Shaping an antibody to fit a MerR family regulator

The site on this bacterial transcriptional regulator poses a mixed chemical problem. Acidic and basic side chains lie among hydrophobic ones on a largely helical surface, so an antibody must cover the greasy patches without stranding the charges.

Target sequence: MSVIVKKLYYSISEVCEMTQLKQYVLRYWENEFDILQPSKNRSGNRIYTKEDIENILVIKRLLYDEKYTIEGAKKVLSEEESHATIQTETDTIQLFREIKSDIMSIIKDLK

Starting antibody variable domains: VH: DVKLVESGGGLVKLGGSLKLSCAASGFFFDLHNMSWVRQTPEKRLELVATIFLLLDETYHPDTMKGRFTISRDNAKNTLYLQMSSLKSEDTALYYCARIPIGPIRVMDYWGQGTTLTVSS VL: DVVMTQTPLSLPVSLGDPASISCRSSQSLVNVYGDNALHWYLQKPGQSPKLLIYKASTRASGVPDKFSGSGSGTDFTLKISRVEAEDQGVYFCSQSLTDNPTFGGGTKLEIK

Folding the sequences together gives this model.
């Protein structure tokens, strides 16, 4: 019988073990990434929720696997406004315009 | 563009089984928590299940436990709901919902839903 | 489970008038971050629910500023400053304090 099914809070050392990150990396990411703002207990020690760990894994994926820079990852994550129910044509149109501009620049250089 | 398209609904006999699918695109599917939410004929919304990015843990409310199983195939960007031992009260419109990255678990995108009707 | 109670269940409103919807939870919705884990969804006729407001008072992207949310703890309010035809639908409050989000019973807003 699983009695310890869900732990509400995790210490920084537990999180480091789970995510295979060093403490200074997590502290640095807390300063850089708005989505990572762990709470503190009465003693002033950081406590991490399951949601915090999920956000750490997202950041790790973007920086380590997808090879984004910190600023690139922030840009991807700044789509917190994409919590909205509607994604507009604007993002697709903007990407198309950027691709078209790049193509036209290449054509110009060939002439 | 975020897209969520549910399918697999239909008419099923009491005690029967059915598997729902939700095709997802336009976002990092494996980095998001995903939920099934149903809307009863009385228009009430109820969580059916959630699958979490963390270790693919799942949550089912007590009323759903043992009969419904949420799962996903990240290679296919597809969320599933396996339903068994269906009862008349399971008749509902079933939505796939995305939970955005961040510290607050809201449902920021919902599909159009797929209808399950359980008949005797 | 956290019980969410909405009032009124039906809200007929004259075009251009303000509207106010109440949501009450059976327990405080303040999470460890100090945020209220209370959200509002709008389901327009024939559509799926769409996120309107999260964390009690933050509008989702693309939501006009005529929608405002307020409240803390157990008592929350959604206000619409000037109701238009496109605002018709069912408004749901929901909590996400736990892994078992629950929804209010809904408020049907109609132009009378």
């Amino acid at each position: 019988m699983s009695v310890i099914v869900k732990k509400l809070y995790y210490s920084i050392s537990e999180v480091c073990e789970m995510t295979q990150l060093k403490q200074y990396v997590l502290r640095y990411w807390e300063n850089e990434f708005d989505i990572l703002q762990p709470s503190k207990n009465r003693s002033g020690n950081r406590i991490y929720t399951k949601e915090d760990i999920e956000n750490i894994l997202v950041i790790k994926r973007l920086l380590y696997d997808e090879k984004y820079t910190i600023e690139g990852a922030k840009k991807v994550l700044s789509e917190e406004e994409s919590h909205a129910t509607i994604q507009t044509e604007t993002d697709t149109i903007q990407l198309f315009r950027e691709i078209k501009s790049d193509i036209m620049s290449i054509i110009k250089d060939l002439k | 563009d975020v897209k969520l398209v549910e399918s697999g609904g239909g008419l099923v006999k009491l005690g029967g089984s059915l598997k729902l699918s939700c095709a997802a695109s336009g976002f990092f599917f494996d980095l998001h928590n995903m939920s099934w939410v149903r809307q009863t004929p009385e228009k009430r919304l109820e969580l059916v299940a959630t699958i979490f990015l963390l270790l693919d843990e799942t949550y089912h409310p007590d009323t759903m436990k043992g009969r419904f199983t949420i799962s996903r195939d990240n290679a296919k960007n597809t969320l599933y709901l396996q339903m068994s031992s269906l009862k008349s009260e399971d008749t509902a419109l079933y939505y796939c919902a995305r939970i955005p990255i961040g510290p607050i678990r809201v449902m920021d995108y919902w599909g159009q839903g797929t209808t399950l009707t359980v008949s005797s | 489970d956290v019980v969410m109670t909405q009032t009124p269940l039906s809200l007929p409103v004259s075009l251009g008038d303000p509207a106010s919807i109440s949501c009450r939870s059976s327990q405080s919705l303040v999470n460890v971050y100090g945020d209220n884990a209370l959200h509002w969804y709008l389901q327009k006729p024939g559509q799926s629910p769409k996120l309107l407001i999260y964390k009690a008072s933050t509008r989702a992207s693309g939501v006009p500023d005529k929608f405002s949310g307020s409240g803390s703890g157990t008592d929350f309010t959604l206000k619409i400053s000037r109701v238009e035809a496109e605002d018709q639908g069912v408004y749901f409050c929901s909590q996400s304090l736990t892994d078992n989000p629950t929804f209010g019973g809904g408020t049907k807003l109609e132009i009378k």

All structures and binding effects here are computed, not observed. Numbering runs sequentially along each chain. Antibody residues are marked heavy or light, and unmarked residues are the target's. Each candidate is compared with the reference, the best design so far.

Problem: If the reference acquires heavy E57T, G102T, P103H and D108T, which way does binding move?

Solution: Probably nowhere, and the reference stays. Heavy T57 gives up a salt bridge to K50, heavy T102 a backbone hydrogen bond to N55, and heavy T108 a contact with H83. Heavy H103 only grazes the target, as proline did. The contacts do not explain why these losses are tolerated.

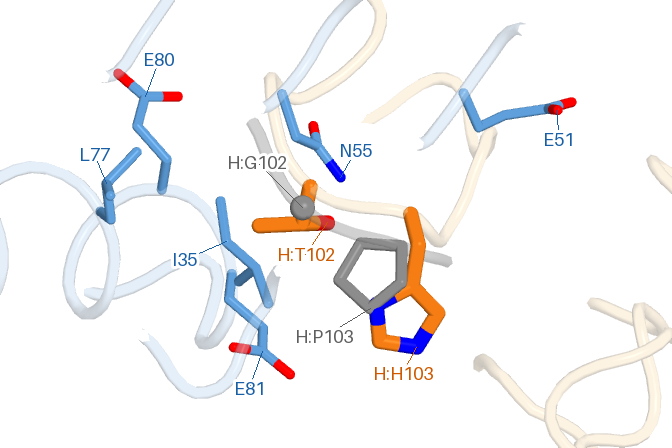
Heavy P103H and G102T near I35, E51 and N55, with old side chains gray, new ones orange and target residues blue. These views use one predicted model apiece and draw its polar contacts as dashes; the text counts only contacts that most of the models share.

Problem: Will the variant with heavy D30E, L31I and R105P plus light Y54P bind worse?

Solution: Yes, far worse by prediction, with no reliable pose. In the reference, heavy D30 pairs with R61, heavy L31 lies against V58 and R61, and heavy R105 pairs with E51 and E54. Proline cannot replace those last salt bridges, though no single mutation can be blamed.

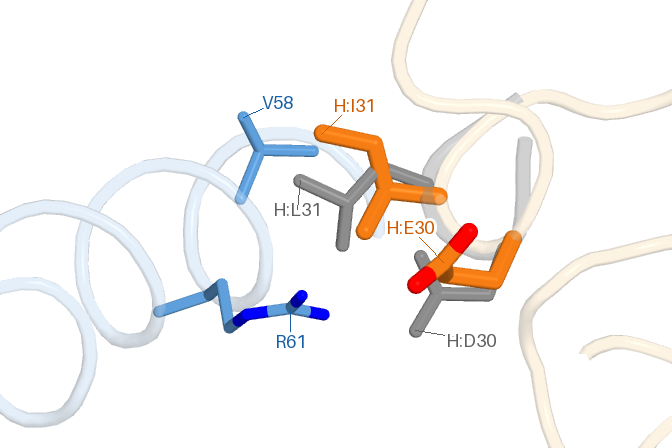
Heavy D30E and L31I, overlaid on the reference pose beside V58 and R61.

Problem: Is binding gained or reduced with heavy P103R?

Solution: Gained, in the model, and this becomes the reference. Like proline, the arginine in the third heavy loop only brushes I35, E51 and N55, though it also reaches Q37. Its positive charge may suit nearby E51, but no salt bridge appears.

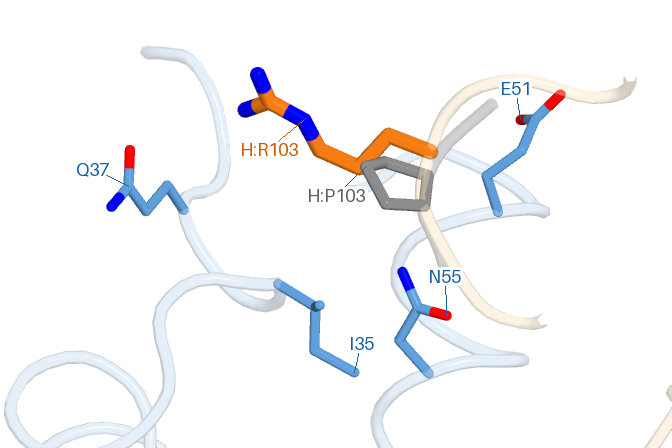
Heavy P103R with I35, Q37, E51 and N55.

Problem: Suppose the reference takes on light R59F. Where does binding go?

Solution: It is expected to stay flat, so the mutation is set aside. Neither side chain keeps contact with the target, although elsewhere heavy I101 picks up E80 and heavy Y109 picks up H83.

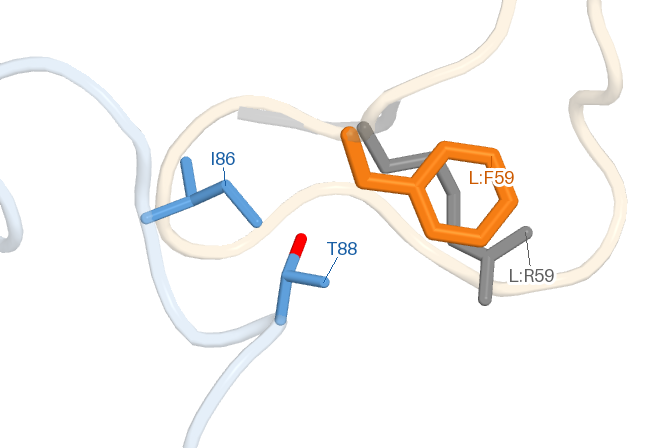
Light R59F, shown with I86 and T88.

Problem: Is the candidate with heavy F27Y and R103P going to bind worse?

Solution: Yes, worse as modelled, and the pose shifts. Heavy position 27 stays off the target, while the restored proline rests against I35. Since arginine helped on its own, its removal is the likelier cause.

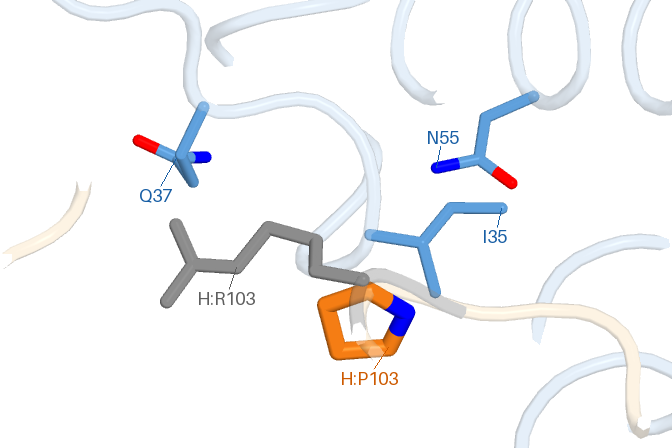
Heavy R103P beside I35, Q37 and N55.

Problem: Do heavy F27I, F28Y and D30L plus light V32G gain or reduce binding?

Solution: They greatly reduce predicted binding, leaving no trustworthy pose. In the reference, heavy F28 leans on E66, heavy D30 pairs with R61, and light V32 touches Y9 and hydrogen-bonds through backbone to S39. Leucine lacks the charge and glycine the side chain, so two separate footholds may fail together.

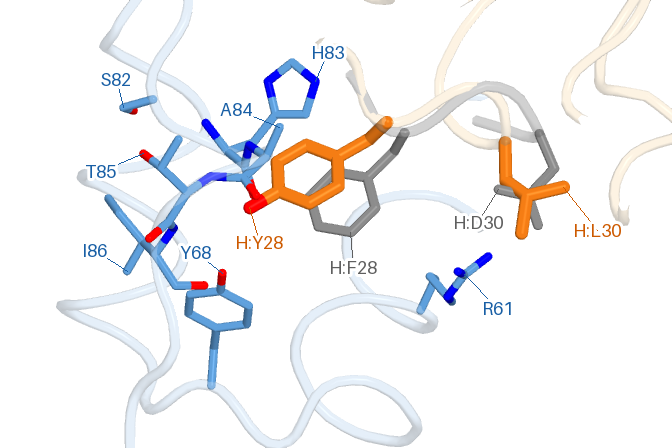
Heavy F28Y and D30L, overlaid on the reference pose with R61, Y68 and H83.

Problem: If light S61I enters the reference, which direction does binding take?

Solution: Most likely neither, and the reference stands. Isoleucine reaches H83 in a shifted pose, where serine had no lasting contact, but that added packing seems to be worth little.

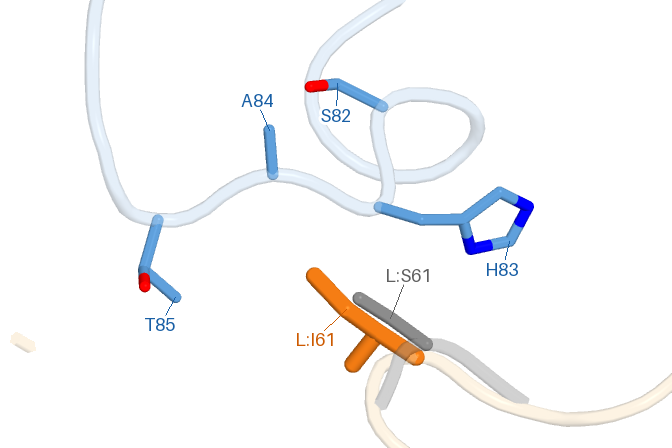
Light S61I near S82, H83, A84 and T85.

Problem: Will the heavy D30M variant bind worse?

Solution: Yes, it is predicted to. Methionine trades the salt bridge to R61 for a backbone hydrogen bond and packing against E66. The pose shifts and contacts form with E80 and H83, yet these apparently cannot replace a negative charge facing the arginine.

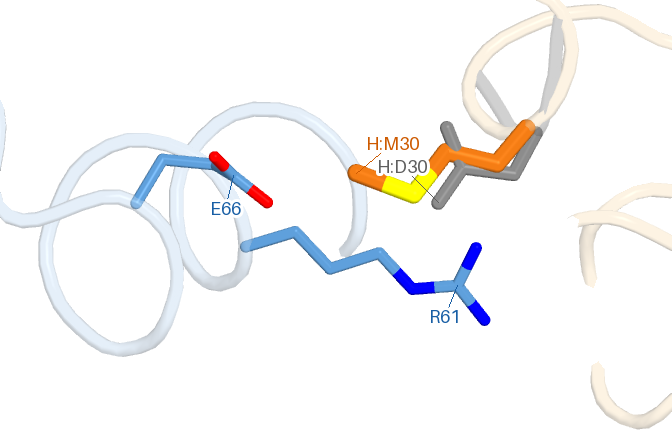
Heavy D30M with R61 and E66.

Problem: Is binding gained or reduced with heavy I101L and light S61A?

Solution: Reduced, by computation. Heavy L101 keeps V58 but exchanges hydrophobic L77 for charged E80, while light A61 touches H83. Losing L77 is a plausible cost, though the two mutations are not separated.

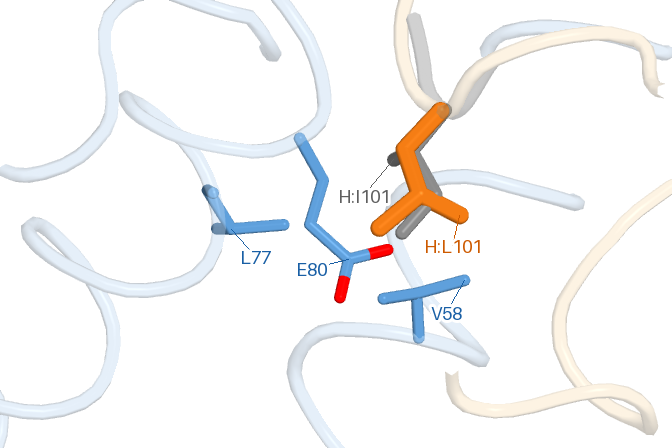
Heavy I101L among V58, L77 and E80.

Problem: Were the reference to acquire heavy L53I and P100I, how would binding move?

Solution: Upward, most likely, and both are carried forward. Heavy I53 sits against E54 as leucine did, and heavy I100 skims E80 and E81, which proline did not. Heavy H32 and I101 now engage E80, and heavy R103 settles on I35. The benefit may come indirectly, through better seated loops.

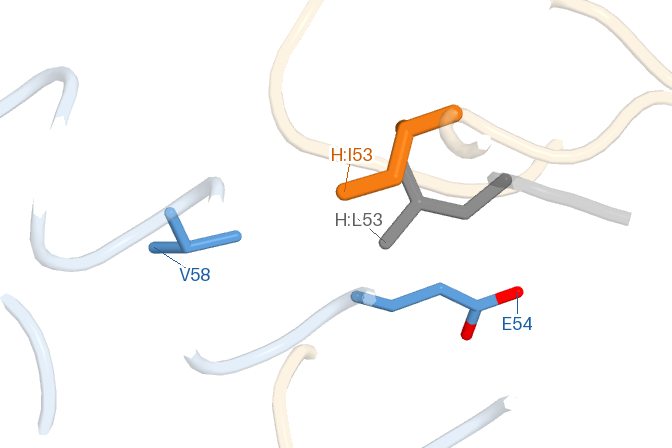
Heavy L53I beside E54 and V58.

Problem: Is the variant with heavy L55N and I101W plus light Y54L and R59F going to bind worse?

Solution: No, it is modelled to bind better, and all four enter the reference. Heavy W101 keeps isoleucine's contacts with V58 and E80 and adds V76 and L77. The other three new residues make no lasting contact, and as the pose shifts, heavy F28 reaches L62. A broad ring covering hydrophobic side chains is the likeliest explanation, although it is not tested alone.

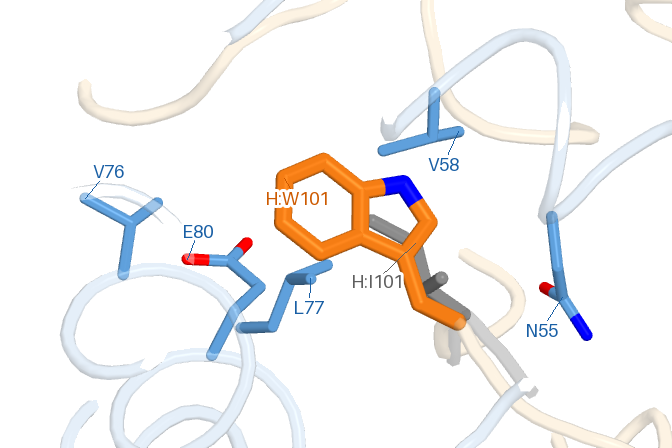
Heavy I101W with N55, V58, V76, L77 and E80.

Problem: Is binding gained or reduced with heavy D30P and R105Y?

Solution: Sharply reduced, the prediction says. Heavy P30 abandons R61. Heavy Y105 still touches E51 and hydrogen-bonds to E54, but forms neither of arginine's salt bridges. In the altered pose, heavy F28 also leaves L62 and E66. Neutral residues seem poor substitutes for these charges.

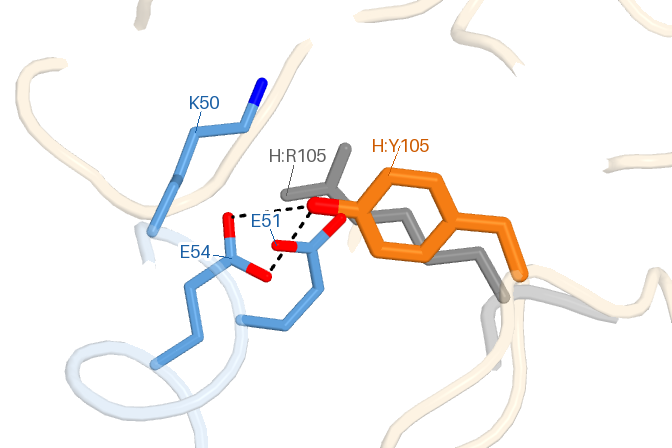
Heavy R105Y near K50, E51 and E54.

Problem: If the reference acquires heavy F28T, which way does binding go?

Solution: Downward, most likely. Phenylalanine in the first heavy loop lies against L62 and E66, whereas threonine holds neither and the pose moves. The smaller side chain probably cannot span the gap.

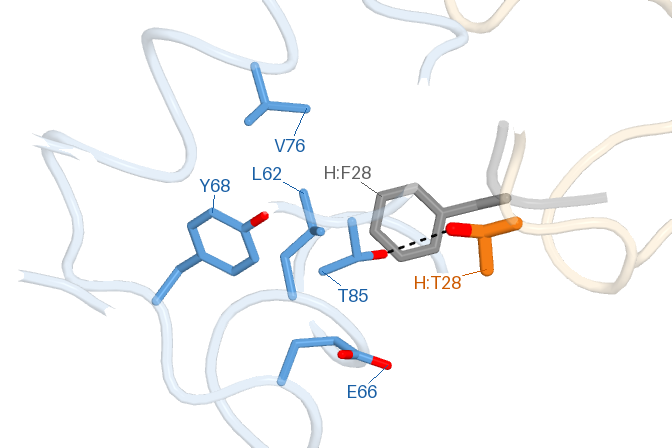
Heavy F28T, shown with L62, E66 and Y68.

Problem: Will the candidate with heavy N33Y, I53T, G102M and Y109T bind worse?

Solution: Yes, much worse in the model, which finds no dependable pose. In the reference, heavy N33 hydrogen-bonds to E54, heavy I53 packs against it, and heavy G102 makes a backbone hydrogen bond to N55. Tyrosine and methionine may crowd this area, but threonine at heavy 102 was tolerated in an earlier combination, so glycine is not clearly essential.

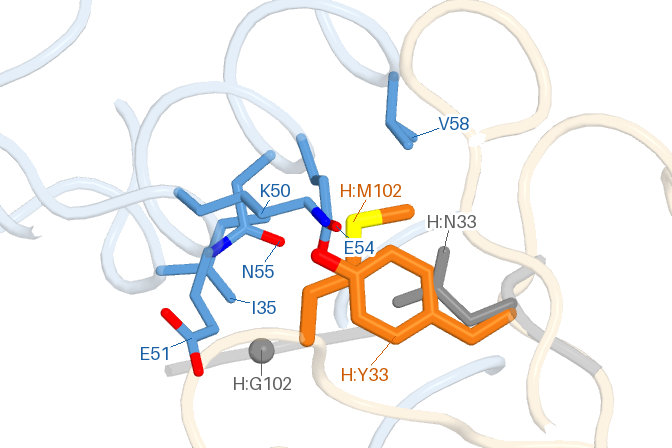
Heavy G102M and N33Y, overlaid on the reference pose near E51, E54 and N55.

Problem: Does heavy I53R gain or reduce binding?

Solution: It reduces expected binding greatly. Arginine packs against E54, as isoleucine did, without forming a salt bridge, and neighbouring heavy L54 loses M18. A long, charged side chain may disturb the second heavy loop, even with an acid close by.

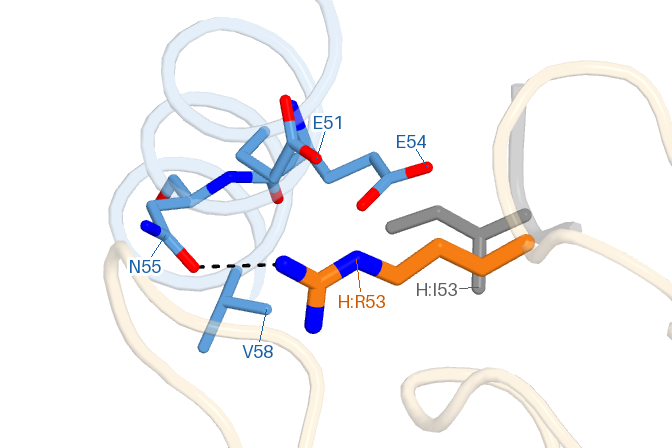
Heavy I53R with E51, E54, N55 and V58.

Problem: Should the reference take on heavy L54V and I100V, where would binding head?

Solution: Probably downward. Heavy L54 nestles against M18, K50 and I53, while the shorter valine loses M18 and only grazes its surroundings in a shifted pose. Heavy V100 merely brushes A84. Lost reach at heavy 54 is the likelier cause.

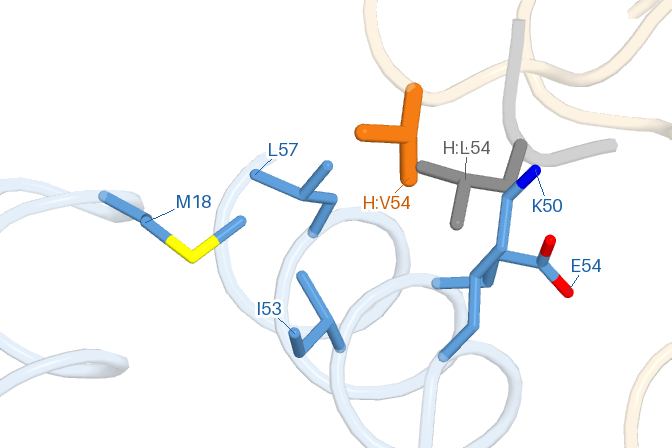
Heavy L54V among M18, K50, I53, E54 and L57.

The best design overall carries heavy L53I, L55N, P100I, I101W and P103R with light Y54L and R59F. It is predicted to bind far better than the start, with a confidently modelled interface.

Final sequence: VH: DVKLVESGGGLVKLGGSLKLSCAASGFFFDLHNMSWVRQTPEKRLELVATIFILNDETYHPDTMKGRFTISRDNAKNTLYLQMSSLKSEDTALYYCARIIWGRIRVMDYWGQGTTLTVSS VL: DVVMTQTPLSLPVSLGDPASISCRSSQSLVNVYGDNALHWYLQKPGQSPKLLILKASTFASGVPDKFSGSGSGTDFTLKISRVEAEDQGVYFCSQSLTDNPTFGGGTKLEIK

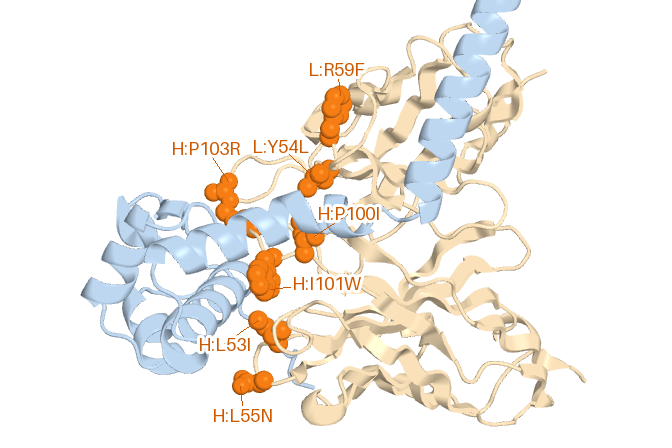
The final complex, with the target pale blue, the antibody pale orange and mutated side chains as orange spheres.

For this target, the predictions favor matched charges combined with hydrophobic side chains that reach far enough. They support an acid at heavy 30 facing R61, arginine at heavy 105 facing E51 and E54, and arginine at heavy 103 near I35 and Q37. They prefer tryptophan at heavy 101 over V58, V76 and L77, phenylalanine at heavy 28 against L62, leucine at heavy 54 against M18 and I53, and a branched hydrophobic residue at heavy 53.

Heavy H32 and R98 hold E80, heavy N33 bonds to E54, and light V32, Y33 and D99 meet S39, D52 and K6, though none of these is tested alone. The predictions discourage neutralizing heavy 30 or 105, shrinking heavy 28 or 54, and placing arginine at heavy 53 simply because an acid lies nearby.